# Designing a minibinder against an archaeal exosome protein

Our target is an exosome protein from Archaea, or possibly one domain of it.

Target sequence: MGVHHVTWVCHGSAVSNLDIISDAMRWLSCDSGEIEISKITSHHGSDQFILKVKMGKSKKSIQSLVRLGEENLRYLIETIEDKLTEKNELHLRINLESLLAQNVTLSNTAGTPVVKGVIKFQVYPNQSARTVASEVLQSCLTDV

Starting binder sequence: GEVEVFDISDEDLLNLLDLVEGYTLLTEPPGSFEVNADLEEDNPVVLYYDEDTGKYYVFIYIGNPSNTIRAEDADYIYELTKEQYEEVRELLQ

Predicted structure:
């Protein structure tokens, strides 16, 4: 399978967007898990939220990654060696505004509204992390 | 540079975000680091002192499911005055 799990996370504020953000994350995850919501209200009365969904199964992880789309998947494959962590993870950020319209646009800018993702690859001792990650992402491109 | 790593709960993260509201927000990391740690609370926070410039920073990671903490992966990065740094550090203790 080559993928252990995928996690999507969004930090949100303001009172108006929680349901809309939740819908976008359900779309992105293909309804593969419950959205976990943490909420706090400040002394000034503003609400802040952290929304998380984790796909802990490789099949569900692949289904979610297909939603990234062909252009983004090819870009990630091309750049994978520079992006993998020492722990066999790929970190990415998706522009939140575009995702609300079901358009996936990758973002590199801190401090902007995003959905953050982490792909954890399953790499056994005799495997190359780059090869495993590339094969997983390539499998998202194939017609099934 | 001097790096100090904290791992905080969702509740403490939200309190931190409330505290730093209005601080100087950056869009690019002012330096680089990569630290591996065993994290249980999923919200790493990195306090960074750059000895070369004398500047203080906090890097905030929201719902980070990874034990690898890189400057480029931060969700929020603030440049801090020394007084703000001490206040943030006290909150994280």
């Amino acid at each position: 399978m080559g993928v252990h799990h995928v996690t999507w996370v969004c930090h949100g504020s303001a009172v108006s967007n929680l349901d809309i953000i939740s819908d976008a994350m359900r779309w992105l995850s293909c309804d593969s898990g419950e959205i976990e919501i943490s909420k706090i209200t400040s002394h000034h009365g503003s609400d802040q939220f952290i929304l998380k969904v984790k796909m802990g199964k490789s099949k569900k992880s692949i289904q979610s990654l297909v939603r990234l789309g062909e252009e983004n998947l090819r870009y990630l494959i091309e750049t994978i060696e520079d992006k993998l962590t020492e722990k066999n993870e790929l970190h990415l950020r998706i522009n939140l505004e575009s995702l609300l319209a079901q358009n996936v646009t990758l973002s590199n800018t801190a401090g902007t509204p995003v959905v953050k993702g982490v792909i954890k690859f399953q790499v056994y001792p005799n495997q190359s992390a780059r090869t495993v990650a590339s094969e997983v992402l390539q499998s998202c491109l194939t017609d099934v | 540079g001097e790096v100090e790593v904290f791992d905080i709960s969702d509740e403490d993260l939200l309190n931190l975000l409330d505290l730093v509201e209005g601080y100087t927000l950056l869009t690019e990391p002012p330096g680089s680091f990569e630290v591996n740690a065993d994290l249980e609370e999923d919200n790493p926070v990195v306090l960074y002192y750059d000895e070369d410039t004398g500047k203080y920073y906090v890097f905030i990671y929201i719902g980070n499911p990874s034990n690898t903490i890189r400057a480029e992966d931060a969700d929020y990065i603030y440049e801090l005055t020394k007084e703000q740094y001490e206040e943030v550090r006290e909150l994280l203790q």

Every structure and binding effect here is computed rather than measured, so take each as a prediction.

## 1. Thr27Ile

We begin in a binder loop with Thr27Ile, and the variant ranks about the same. Threonine rests against target Thr109, a contact that isoleucine gives up. The hydrogen bond to target Ala110 survives, as it runs from backbone to backbone and needs no particular side chain. The starting sequence remains our working design.

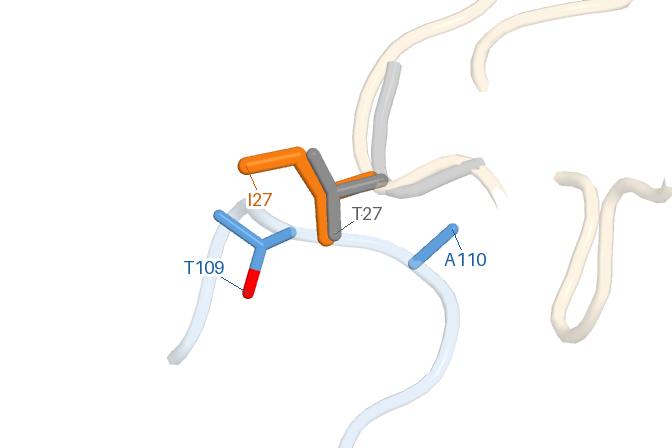
Thr27Ile, with the old side chain in gray, the new one in orange, and target Thr109 and Ala110 in blue. Only one of the repeated predictions is pictured each time, with dashes for its possible hydrogen bonds; the text follows the consensus of the predictions, so the two can differ.

## 2. Tyr61Phe/Arg70His

Tyr61Phe/Arg70His, on two binder strands, leaves predicted binding essentially unchanged. Tyr61 only grazes target Lys116, while Arg70 hydrogen-bonds to the backbone of target Lys83 and lies against Thr85. Neither replacement holds a steady contact. The binder shifts, however, and its Leu14 picks up target Ser38, Lys39 and Phe49, which may compensate. We keep neither substitution.

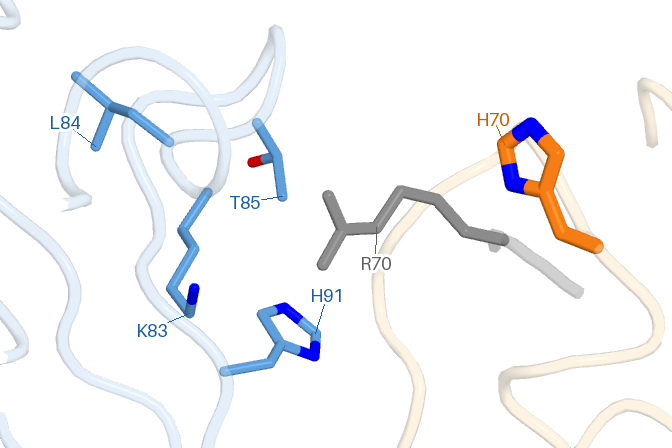
Arg70His, shown with target Lys83, Leu84, Thr85 and His91.

## 3. Asn64Tyr

Asn64Tyr gives a better predicted binder. From its loop, asparagine hardly reaches target His91 and Lys116, whereas tyrosine settles against His91. An aromatic ring offers histidine a broad surface, which plausibly helps. Contacts change elsewhere too: binder Leu14 touches more of the target, while binder Thr27 and Asn36 lose hydrogen bonds. This variant becomes the working design.

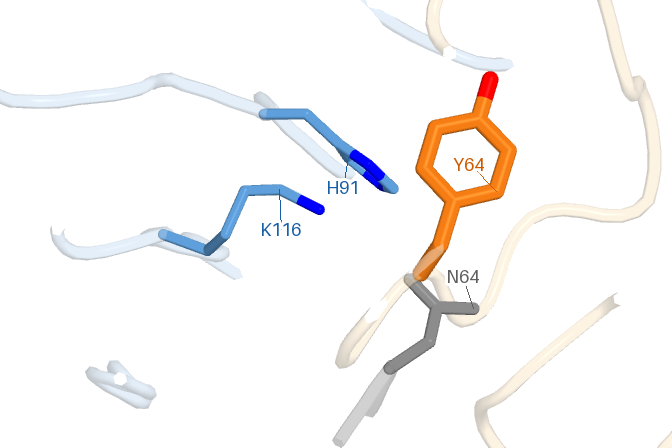
Asn64Tyr beside target His91 and Lys116.

## 4. Leu17Glu

Now to the binder's first helix, where Leu17Glu brings a large predicted loss. Leucine sits against target His11. With glutamate, the binder cannot be placed reliably, so we have no new contacts to inspect. A reasonable guess is that a charged group, costly to pull out of water, substitutes poorly for nonpolar packing. Leu17 stays.

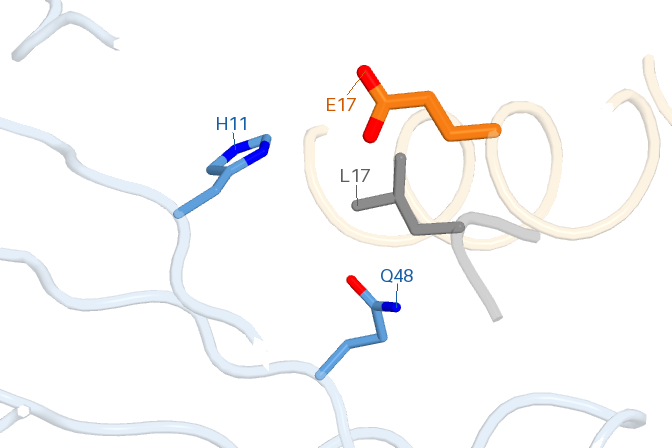
Leu17Glu, with target His11 and Gln48.

## 5. Pro29Ala/Tyr64Asn

With Pro29Ala/Tyr64Asn, the predicted effect is neutral. Binder loop position 29 has no lasting target contact either way, and the restored Asn64 only brushes target Lys87, Glu89 and His91. You might expect that undoing the tyrosine would cost something. New contacts from binder Ser66 and Asn67 to target Thr85 and Glu86 may offset it, or Ala29 may act indirectly. We continue with Pro29 and Tyr64.

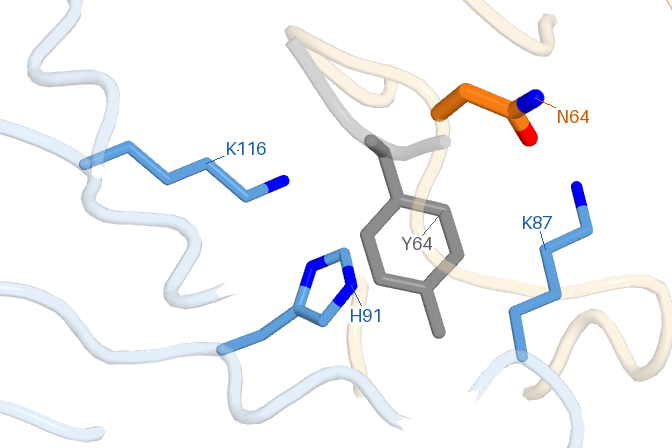
Tyr64Asn near target Lys87, His91 and Lys116.

## 6. Leu25His

The Leu25His variant is predicted to bind more weakly. This loop leucine lies against target Gly111, and histidine finds no stable contact to replace that. Glycine leaves its backbone accessible, and a nonpolar side chain probably covers that surface better than a polar ring does. We retain leucine.

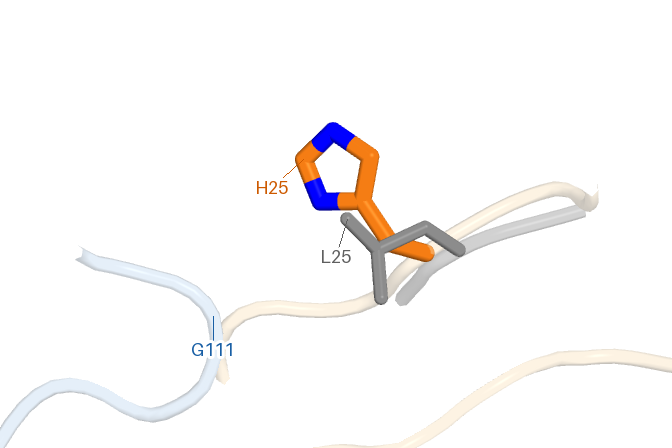
Leu25His and target Gly111.

## 7. Glu21Gln

Glu21Gln, also in a binder loop, ranks better. Glutamate hydrogen-bonds to target Ser46 and Gln48. Glutamine keeps the Gln48 bond, bonds to target Ser42 and the Ser46 backbone, and nestles against Gly45 and Ser46.

Notice how similar these side chains are in size. The amide drops the charge and can donate hydrogen bonds as well as accept them, which likely suits this polar, uncharged patch. We carry Gln21 forward alongside Tyr64.

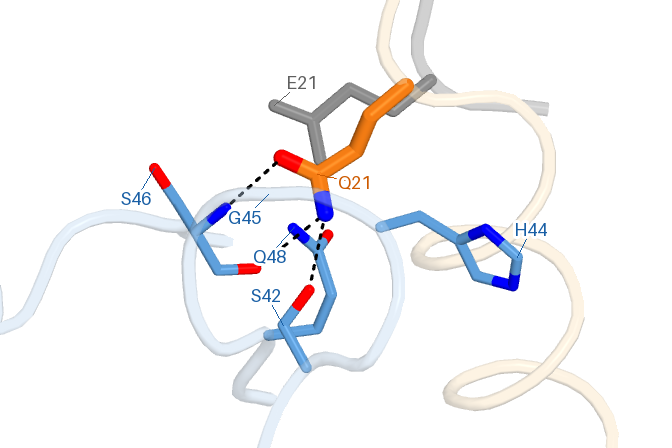
Glu21Gln among target Ser42, His44, Gly45, Ser46 and Gln48.

## 8. Asn15Glu/Gly22Asp

Asn15Glu/Gly22Asp produces no clear predicted gain or loss. On the binder helix, Glu15 makes fuller contact with target Ile40 than asparagine does, and in the loop, Asp22 just skims target His44. Neither acid finds a hydrogen bond or salt bridge to the target, which may be why so little changes. The working design stands.

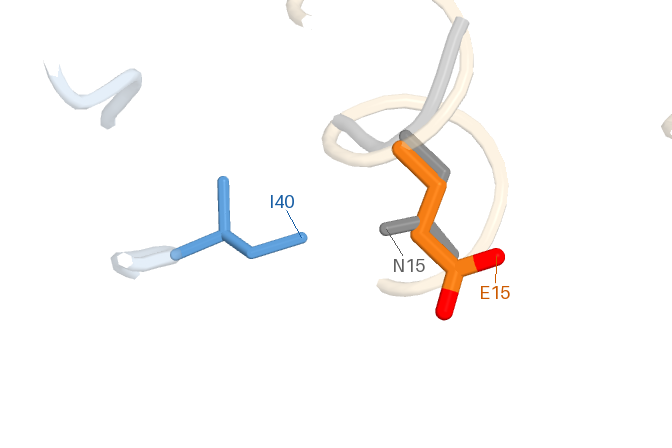
Asn15Glu next to target Ile40.

## 9. Pro65Glu

Pro65Glu makes a far poorer predicted binder. The loop proline fits against target Glu89, His91 and Val118, and its backbone hydrogen-bonds to target Lys87. Glutamate keeps Val118 and bonds to target His5 and Thr7, but puts its negative charge close to Glu89.

So new hydrogen bonds do not guarantee a gain. Repulsion, lost packing and a more flexible loop probably outweigh them here, and we keep proline.

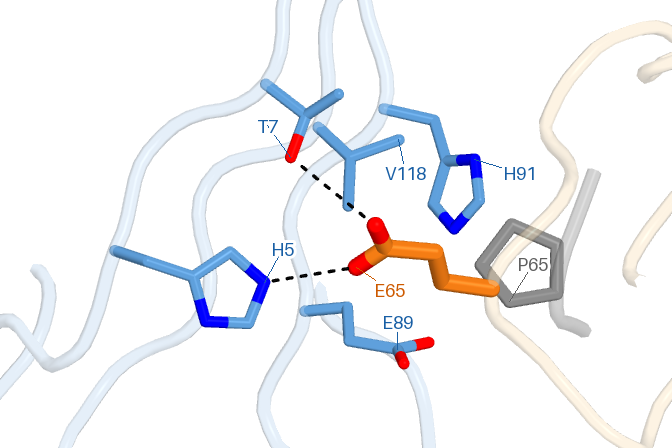
Pro65Glu, with target His5, Thr7, Glu89, His91 and Val118.

## 10. Asp18Asn/Leu26Glu

For Asp18Asn/Leu26Glu, the predicted effect is strongly negative. Asp18, on the binder helix, contacts target Ile40, Ser42 and His44, and hydrogen-bonds to Ser42 and the His43 backbone. Asparagine manages only glancing contacts. Binder loop position 26 scarcely meets target Ala110 before or after. The lost Asp18 network is the likelier cause, but the substitutions come together, so we cannot assign the blame. Both are dropped.

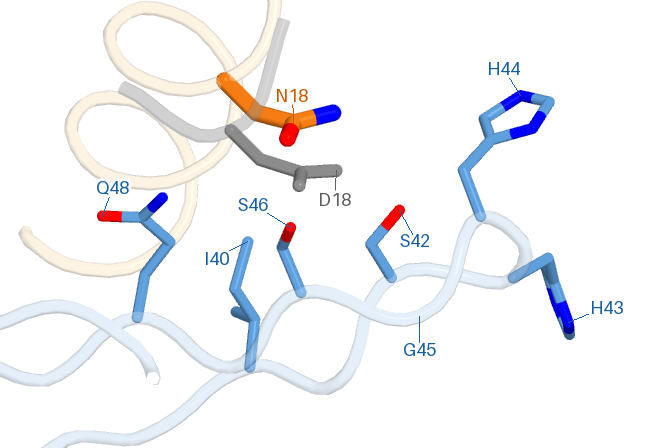
Asp18Asn, with target residues including Ile40, Ser42, His43 and His44.

## 11. Leu14Tyr/Tyr64Arg

Leu14Tyr/Tyr64Arg ranks far worse. Binder Leu14 lies across the target's strands, touching Ser38, Lys39, Ile40, Gln48, Phe49 and Ile50, and tyrosine retains only Ile40. At binder position 64, tyrosine by now only grazes target His91, and arginine is similarly peripheral.

The binder moves, and its Leu13 and Leu17 lose packing too. This suggests that tyrosine is too bulky at position 14, although Arg64 may contribute. We take neither forward.

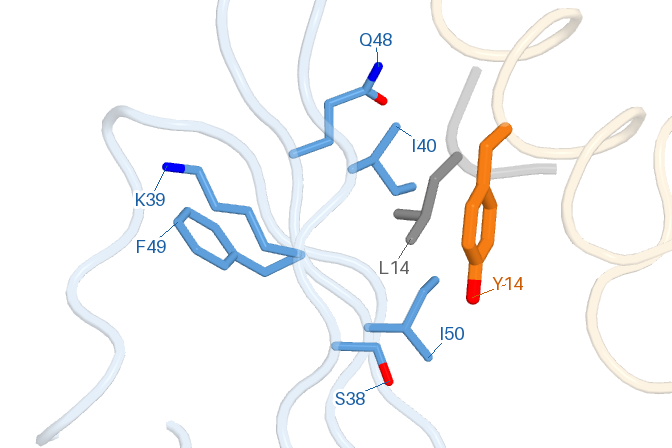
Leu14Tyr, shown with target Ser38, Lys39, Ile40, Gln48, Phe49 and Ile50.

## 12. Leu13Gln/Ser32Asp

The Leu13Gln/Ser32Asp variant is predicted to bind more tightly. On the binder helix, position 13 trades packing against target Ile50 for a hydrogen bond to target Gln48. Binder loop position 32 makes no persistent contact in either form. The binder also resettles, bringing its Asp10 onto target Ile40 and restoring the backbone bond from its Thr27 to target Ala110, while Asp10 loses a salt bridge to target Lys52.

The pairing of glutamine amides is an attractive explanation, but Asp32 could matter indirectly. Both substitutions join the working design.

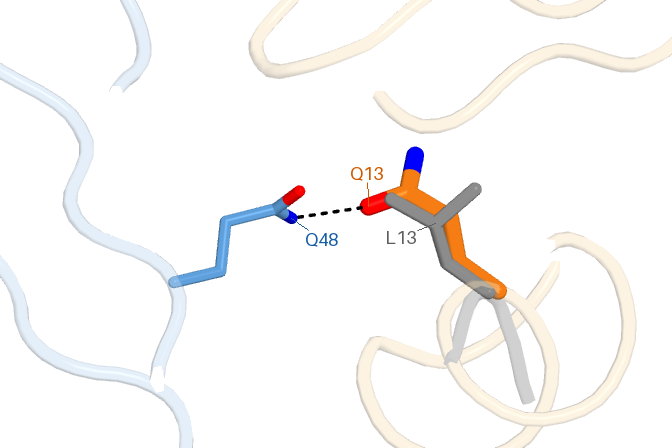
Leu13Gln and target Gln48, with the old binder laid onto the new pose.

## 13. Ala74Tyr

Ala74Tyr leads to a large predicted loss. This binder loop residue keeps its backbone hydrogen bond to target Arg93, and the ring even adds packing against target Ala110, so the local contacts do not explain the result. Farther away, the bonds from binder Gln13 to target Gln48 and binder Thr27 to target Ala110 disappear. Perhaps making room for the ring disturbs the wider fit. Alanine stays.

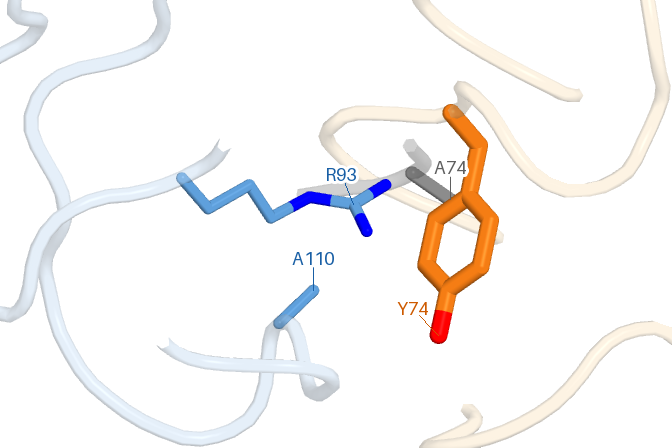
Ala74Tyr beside target Arg93 and Ala110.

## 14. Asp10Val/Glu34His

Asp10Val/Glu34His is a poorer predicted binder. On the helix, Asp10 leans on target Ile40, while valine only brushes target Ser38 and Ile50. On the binder's second strand, Glu34 contacts target Thr85 and hydrogen-bonds to the backbone of target Glu86, despite their like charges. Histidine removes that repulsion but holds no steady contact, and the binder shifts. Either substitution could be responsible, and we keep neither.

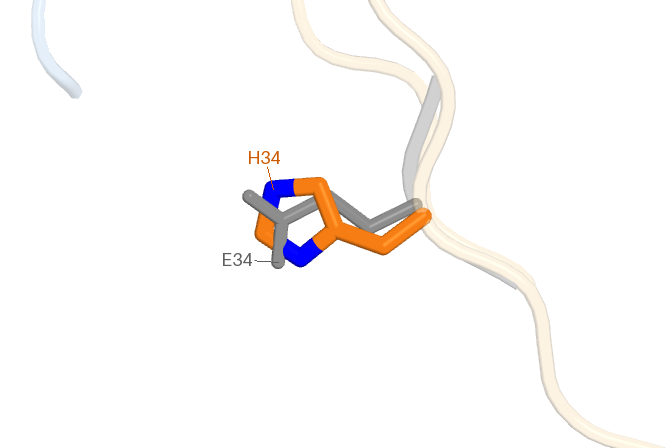
Glu34His, with the old binder laid onto the new pose and no target residue close enough to draw.

## 15. Asp75Glu

Asp75Glu is predicted to bind far more weakly. From a binder strand, aspartate presses against target His11 and Lys116 and forms a salt bridge with that lysine. Glutamate preserves only the backbone bond to target Gly111. The charge is identical, so the likely problem is reach: one extra methylene seems enough to misplace the carboxylate. We stay with Asp75.

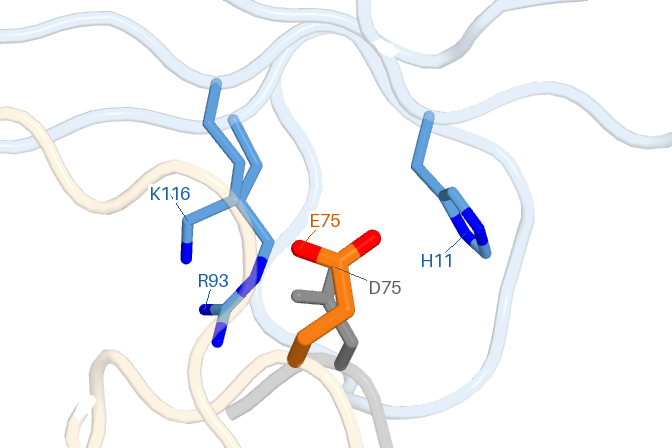
Asp75Glu, with target His11, Arg93 and Lys116.

## 16. Glu34His

On its own, Glu34His ranks far worse. Histidine makes only faint contact with target Glu86, giving up the backbone hydrogen bond there and the packing against target Thr85. Binder Arg70 and Gln13 also lose their bonds to the target. Apparently glutamate's contacts are worth more than its charge repulsion costs. The loss is milder when Val10 accompanies histidine, possibly because the binder sits differently in that variant. Glu34 remains.

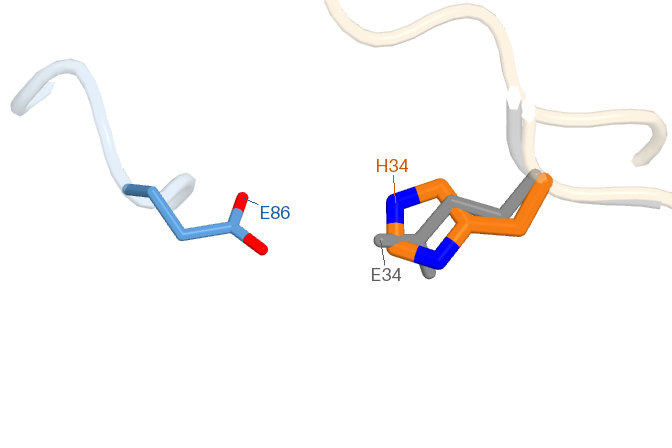
Glu34His and target Glu86, with the old binder superimposed on the new pose.

## 17. Asp10Ser/Ile77Leu

Asp10Ser/Ile77Leu ranks about level with the working design. Serine touches target Ile40 as aspartate does, suggesting that this helix position can do without a charge. On the binder strand, Leu77 has a looser contact with target Ala110 than isoleucine has, with no evident net penalty. Neither substitution is adopted.

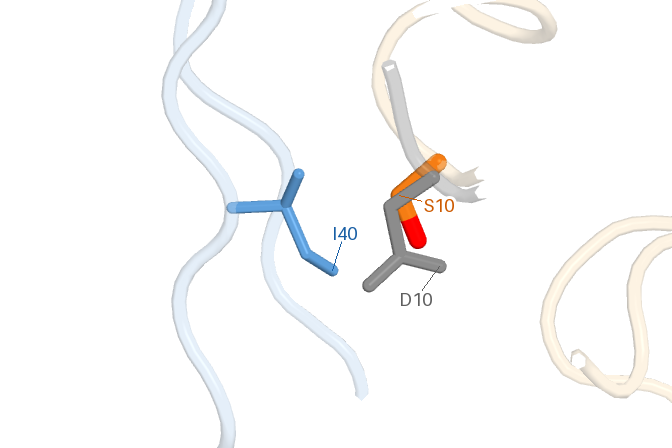
Asp10Ser next to target Ile40.

## The resulting design and what the target wants

The best design overall is variant 12, carrying Leu13Gln/Glu21Gln/Ser32Asp/Asn64Tyr. It ranks far better than the start, and its interface is predicted with confidence.

Final binder sequence: GEVEVFDISDEDQLNLLDLVQGYTLLTEPPGDFEVNADLEEDNPVVLYYDEDTGKYYVFIYIGYPSNTIRAEDADYIYELTKEQYEEVRELLQ

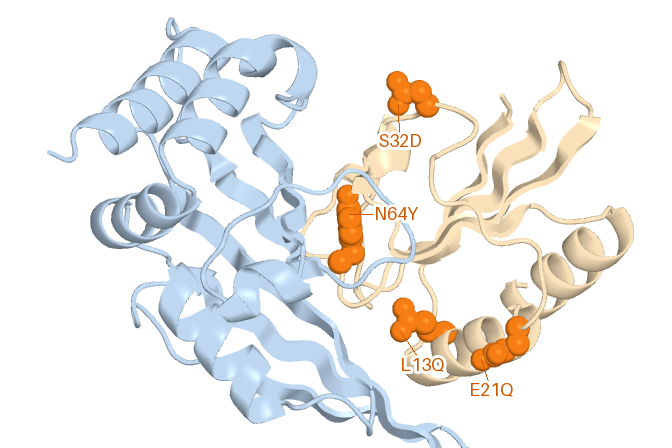
The whole final complex, with the target in pale blue, the binder in pale orange, and side chains that differ from the start as orange spheres.

So what do the predictions favor? Along the target strands bearing Ile40 and Gln48, they favor a binder helix that mixes leucine packing with polar contacts: leucine at 14 and 17, probably aspartate at 18, and glutamine at 13, which is tested only together with Asp32. In the binder's loops, they prefer a neutral amide at 21, leucine at 25 and, less certainly, tyrosine at 64. Several of these preferences emerge before the binder resettles, and positions 17, 18, 21, 25 and 64 are not among the final model's main contacts.

Around target Thr85 to Arg93, the predictions favor binder Glu34 for its bond to the target backbone, proline at 65 against nearby Val9 and Val118 of the target, and a small residue at 74. Binder Ser66 and Asp73 add hydrogen bonds to target His91, though neither is varied. At target Lys116, the favored partner is the short acid, binder Asp75.

The predictions argue against glutamate at binder positions 17, 65 and 75, histidine at 25 and 34, and a bulky ring at 74 or, probably, 14. Above all, they favor side chains whose length and shape preserve the surrounding contacts, since a matching charge or an extra hydrogen bond is not enough by itself.